Mutating a minibinder against a pentapeptide repeat protein

The target is a pentapeptide repeat-containing protein from unclassified Aquabacterium.

Target sequence: MAAGSSRMRKLNKPEFEALVAGQKTGPQDSPENDLRDIEISDTPVQNLDGVTIAMSRLSRLSFGLGSSLQGSTWIGNEILDCTFSDTAMNKSEMLDCVIEACRLNRTSLFRADWSGSVFKRCTLEGLDLSTTCLINTLFEDCTFTQVQLMPGEILNGRQTVSFDPIGKRQNTAA

Starting binder sequence: SEAEKESWELVKAYTNFAKAGKKIVDEMYDDPDVSEEEVLEFRKEVHDILDKIIKKIKELKKQ

All structures and outcomes here are computed predictions, and none has been tested by experiment.

Problem: What do the binder mutations Y14E, K22N and D26N do in helix 1?

Solution: They are predicted to be deleterious. Y14 packs against target I75 and L95 and hydrogen-bonds to target D96. Glutamate keeps only the I75 contact and probably repels D96, while the asparagines change little. The starting design stays the running best.

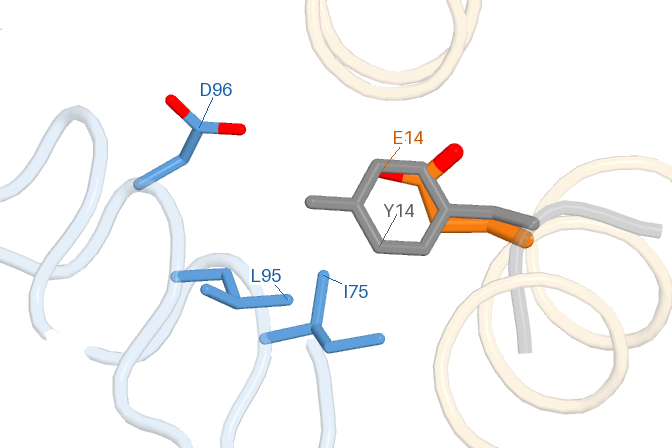
Y14E beside target I75, L95 and D96, with the old side chain gray, the new one orange and target residues blue. Dashes in these pictures mark polar contacts in a single prediction; the text goes by what most predictions agree on, which may be fewer bonds.

Problem: How do E4I in helix 1 and E36K in helix 2 fare?

Solution: They bring a predicted gain and are carried forward. I4 only grazes target R7 and K36 has no lasting partner, so the contacts do not explain the result.

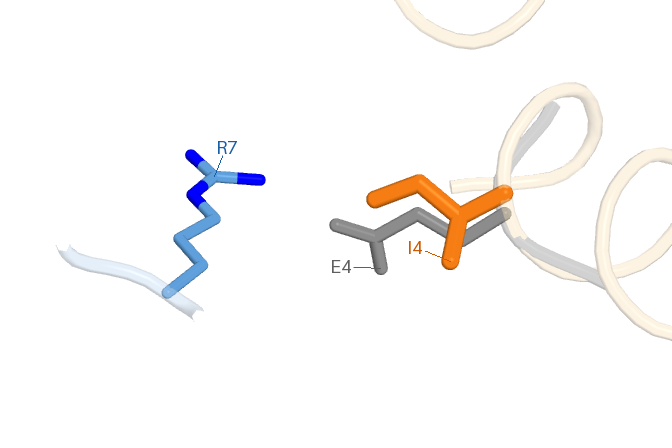
E4I near target R7.

Problem: What follows from Y14F, T15D and K44E?

Solution: The predicted loss is large, and the binder can no longer be placed reliably. Phenylalanine lacks the hydroxyl for bonding to target D96, and acids replace side chains that lay against the nonpolar target I75 and I166. Any of these could contribute.

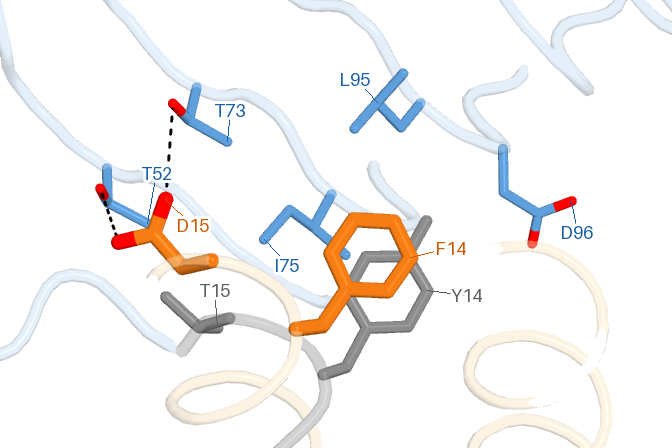
Y14F and T15D with target T52, T73, I75, L95 and D96.

Problem: What about I54F and K61R in helix 2?

Solution: The pair is predicted to be beneficial and joins the running best. I54 rested against target D96, whereas F54 also reaches M55 and G76, suggesting that a ring fills this patch better. R61 retains the lysine's salt bridge to target D37 and contact with M55, and binder W8 gains a hydrogen bond to D37.

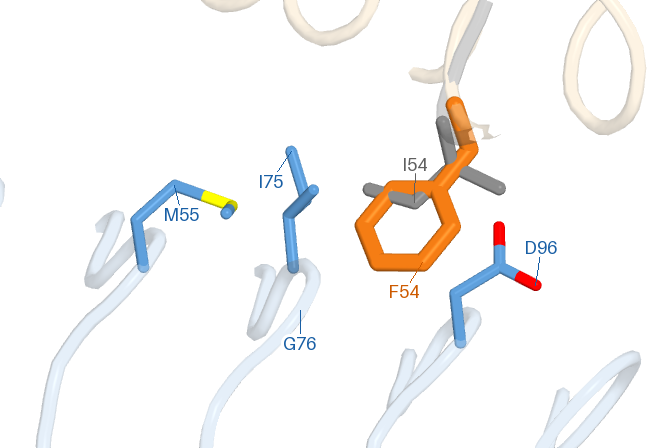
I54F among target M55, I75, G76 and D96.

Problem: How does the running best respond to A18D and R61K?

Solution: With a large predicted loss. In helix 1, A18 only brushed target E93 and L95. Aspartate hydrogen-bonds to target T73 but brings a like charge near E93. K61 still pairs with target D37, yet both it and binder V11 lose target M55.

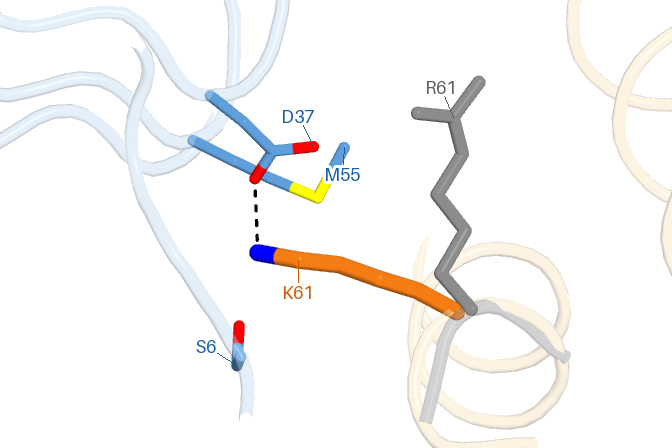
R61K with target S6, D37 and M55, the old binder laid onto the new pose.

Problem: What is the effect of K44L and F54L?

Solution: This round is predicted to be deleterious. L44 adds target I135 to the existing I166 contact, but L54 no longer reaches target G76, and binder H47 comes away from I135. The added nonpolar contact apparently fails to make up for the packing lost.

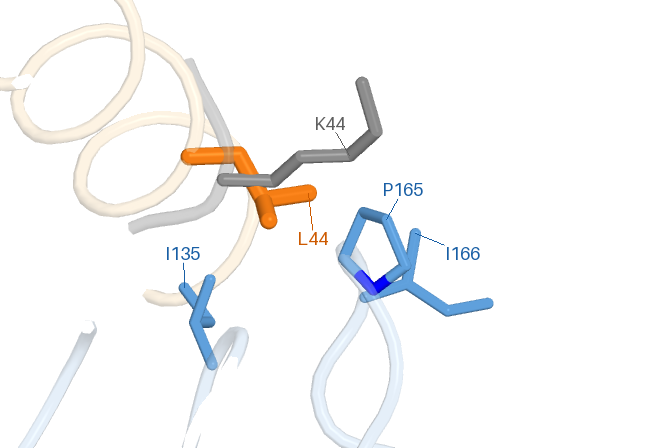
K44L beside target I135, P165 and I166.

Problem: What happens with Y14I and A18Y?

Solution: A large loss is predicted. Y18 lies against target E93 and L95 and hydrogen-bonds to D113, but I14 gives up target I75, L95 and D96. A tyrosine one helical turn along seems no substitute for the original.

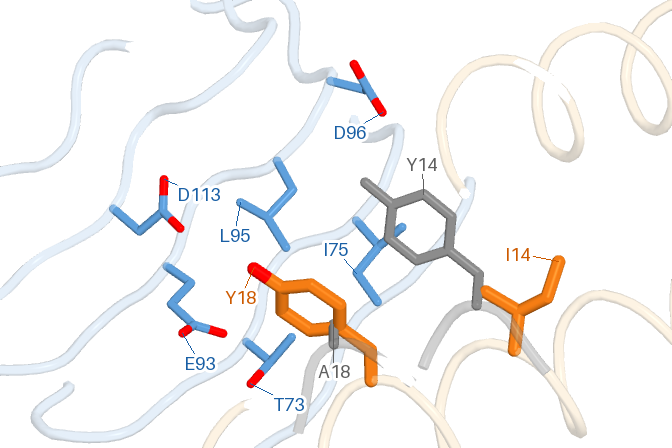
A18Y and Y14I with target I75, E93, L95, D96 and D113.

Problem: Where do R43A, L50F and F54I lead?

Solution: To a predicted loss. Alanine removes the salt bridge from R43 to target D113, and I54 loses target M55 and G76. F50 meets target L95 more fully than leucine did, which appears insufficient to compensate.

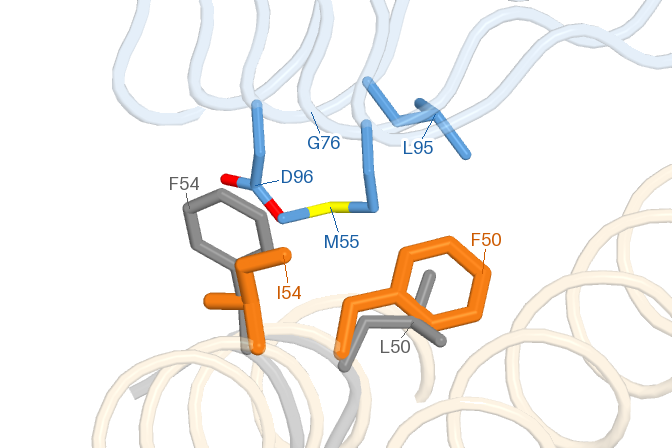
F54I and L50F with target M55, G76, L95 and D96.

Problem: How do Y14M, K44G and I57G compare with the running best?

Solution: They are predicted to be deleterious. M14 touches target M55 and I75 but lacks the tyrosine's L95 contact and D96 bond. The glycines forfeit packing against target I166 and M55, and their flexibility may also loosen helix 2.

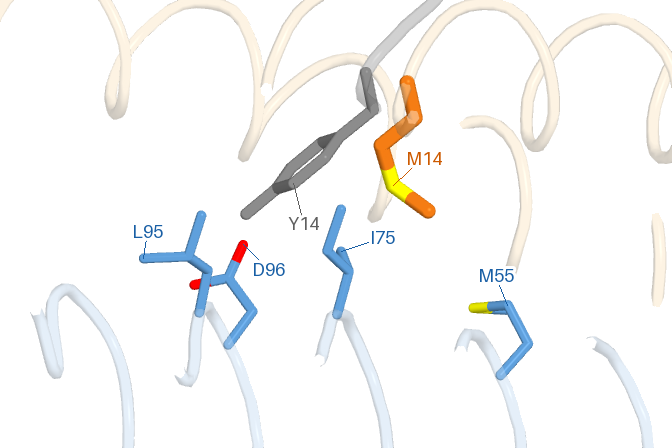
Y14M among target M55, I75, L95 and D96.

Problem: What comes of A18I with F54L?

Solution: The result is a large predicted loss. I18 gains contact with target I75 and L95, while binder Y14 loses L95 and L54 again misses target G76. Extra bulk at position 18 may crowd the neighboring tyrosine.

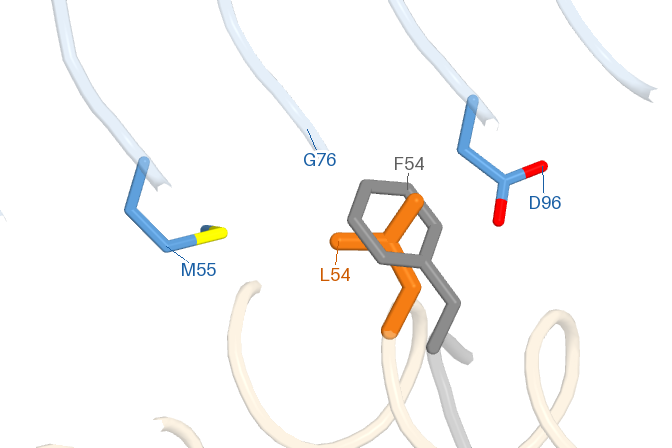
F54L beside target M55, G76 and D96.

Problem: And Y14F, A18L and L50A?

Solution: These are predicted to be strongly deleterious. F14 keeps target I75, which L18 also meets, but loses L95 and the bond to D96. A50 drops the leucine's faint contact with those same two target residues, so this patch seems poorly covered.

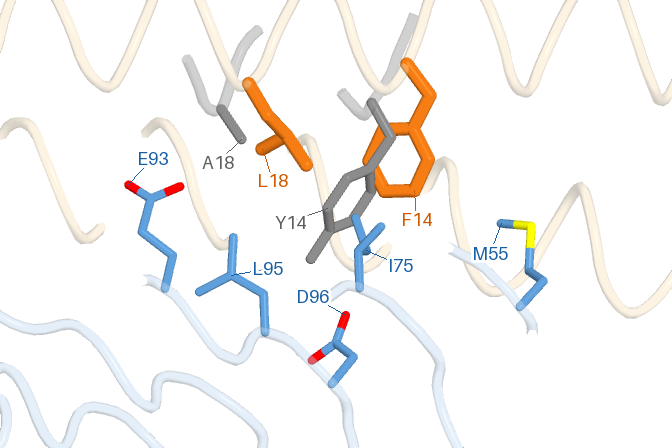
Y14F and A18L with target M55, I75, E93, L95 and D96.

Problem: What do K19Y, H47S and F54E do together?

Solution: They cause a large predicted loss, leaving no dependable model of the complex. K19 had hydrogen-bonded to target Q28 and T52, and H47 to target D113 and S115. Serine may be too short to replace histidine, and E54 would probably face the like charge of target D96.

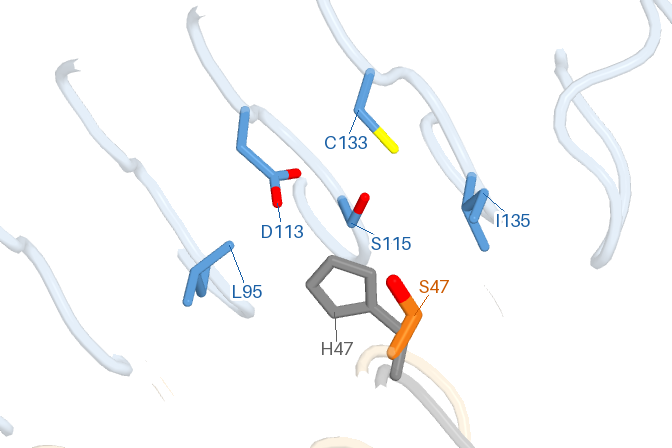
H47S with target L95, D113, S115, C133 and I135, the variant laid onto the earlier design's pose.

Problem: How does a round of Y29R, L50V and R61Y turn out?

Solution: It is predicted to be strongly deleterious. R29 stays against target R111, as tyrosine did, but now the two share a positive charge. Y61 gains target R7 and keeps M55, while trading the D37 salt bridge for a hydrogen bond. V50 only skims target D96. Poorer charge matching is a plausible cause.

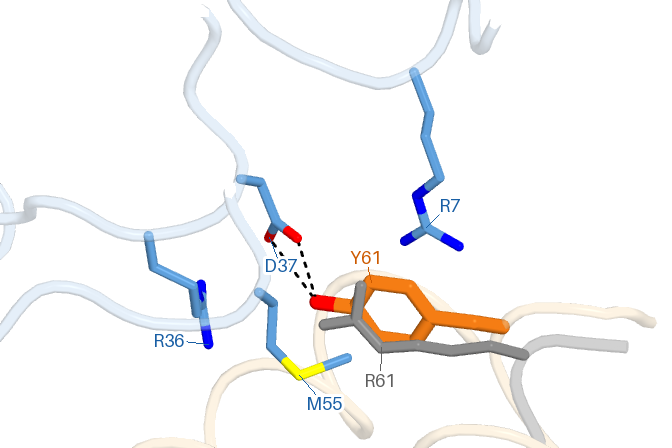
R61Y among target R7, R36, D37 and M55.

Problem: What if F54L is paired with R61K?

Solution: The predicted loss is large. L54 loses target G76, and K61 keeps its bridge to target D37 but leaves M55. Binder Y14 also slips off target L95, so the larger side chains may help seat the whole binder.

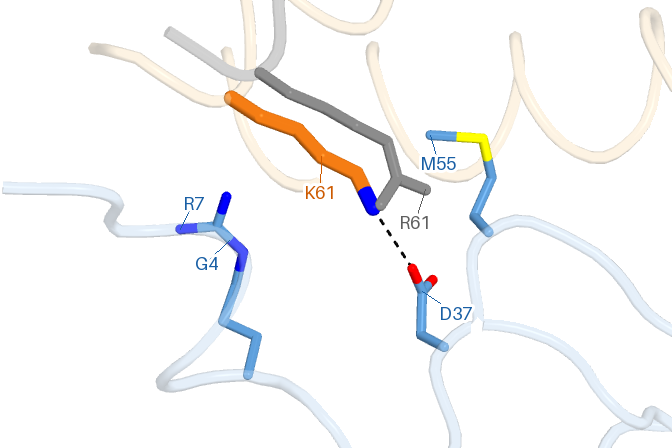
R61K with target G4, R7, D37 and M55.

Problem: What do I4L, W8D and H47Y bring?

Solution: A predicted gain, making this the running best. Y47 gives up the histidine's hydrogen bonds to target D113 and S115 for one to D96, and spreads across S115, G116, I135 and N136. D8 exchanges the tryptophan's contacts with target R36 and D37 for a salt bridge to R7, although it sits near the acidic D37. L4 merely grazes R7. Either the broader ring or the new charge pair could be responsible.

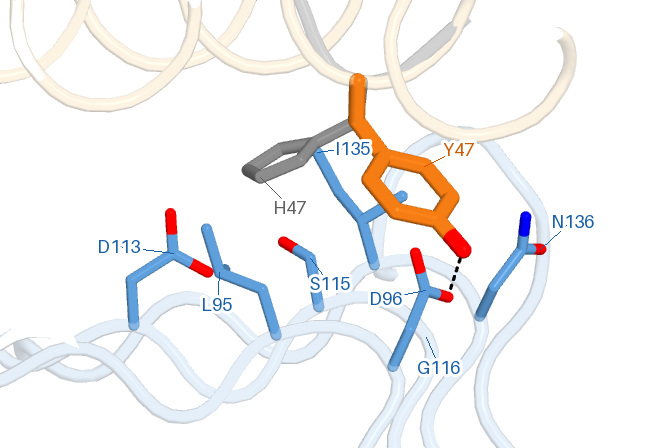
H47Y among target D96, D113, S115, G116, I135 and N136.

Problem: What is the outcome of L40A and K44M?

Solution: They are predicted to be neutral and are not kept. A40 loses a marginal contact with target I135, while M44 picks up that residue and retains I166. The changes may offset each other or simply matter little.

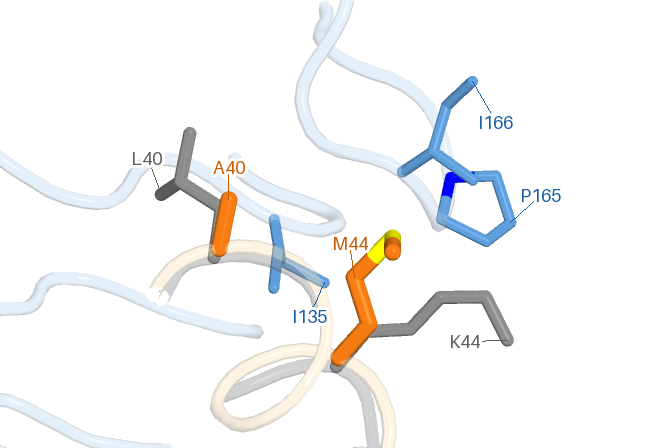
K44M and L40A beside target I135, P165 and I166.

Problem: How about D8E, R43K and F54L?

Solution: Together they give a large predicted loss. Despite its unchanged charge, E8 loses the salt bridge to target R7. K43 still pairs with target D113 but lacks the arginine's hydrogen bond to the R111 backbone, and L54 misses target G76. Shape and reach seem to matter even among similar side chains.

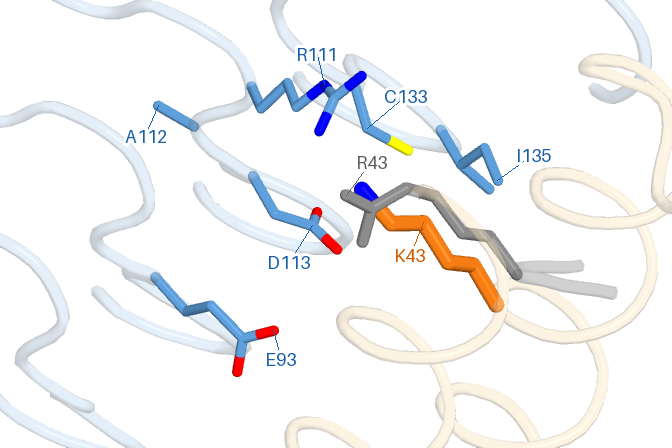
R43K with target E93, R111, D113 and C133.

Problem: What results from T15F and Y47N?

Solution: The pair is predicted to be strongly deleterious. F15 adds target T52 to its I75 contact, while binder K19 loses its bond to T52. N47 retains only target S115 from the tyrosine's broad footprint, a likely cost, though this round cannot separate the two mutations.

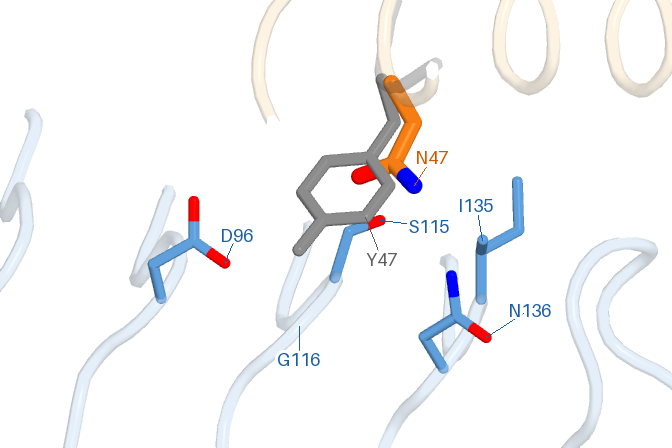
Y47N with target D96, S115, G116, I135 and N136.

The overall best design carries E4L, W8D, E36K, H47Y, I54F and K61R, a large predicted gain over the start, and its interface is modelled with confidence.

Final binder sequence: SEALKESDELVKAYTNFAKAGKKIVDEMYDDPDVSKEEVLEFRKEVYDILDKIFKKIKELRKQ

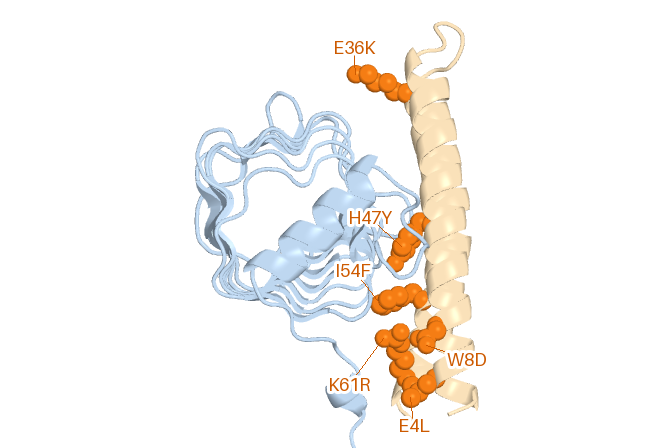
The final complex, with the target pale blue, the binder pale orange and side chains that differ from the start as orange spheres.

Because mutations always came in groups, the needs of single positions are inferences. The predictions favor aromatic binder residues around target D96: Y14 and Y47 hydrogen-bond to it while covering nearby nonpolar surface, and F54 extends to target M55 and G76. Around this core they favor opposite charges, with binder R43 on target D113, binder R61 on target D37 and binder D8 on target R7. Binder position 44 appears to accept either lysine or methionine against target I166.

They also favor keeping the small alanine at binder position 18, since every replacement came with a large predicted loss. The changes to avoid appear to be swapping the core aromatics for smaller side chains, placing acids at binder positions 14, 15, 18 or 54, and setting a positive charge against target R111.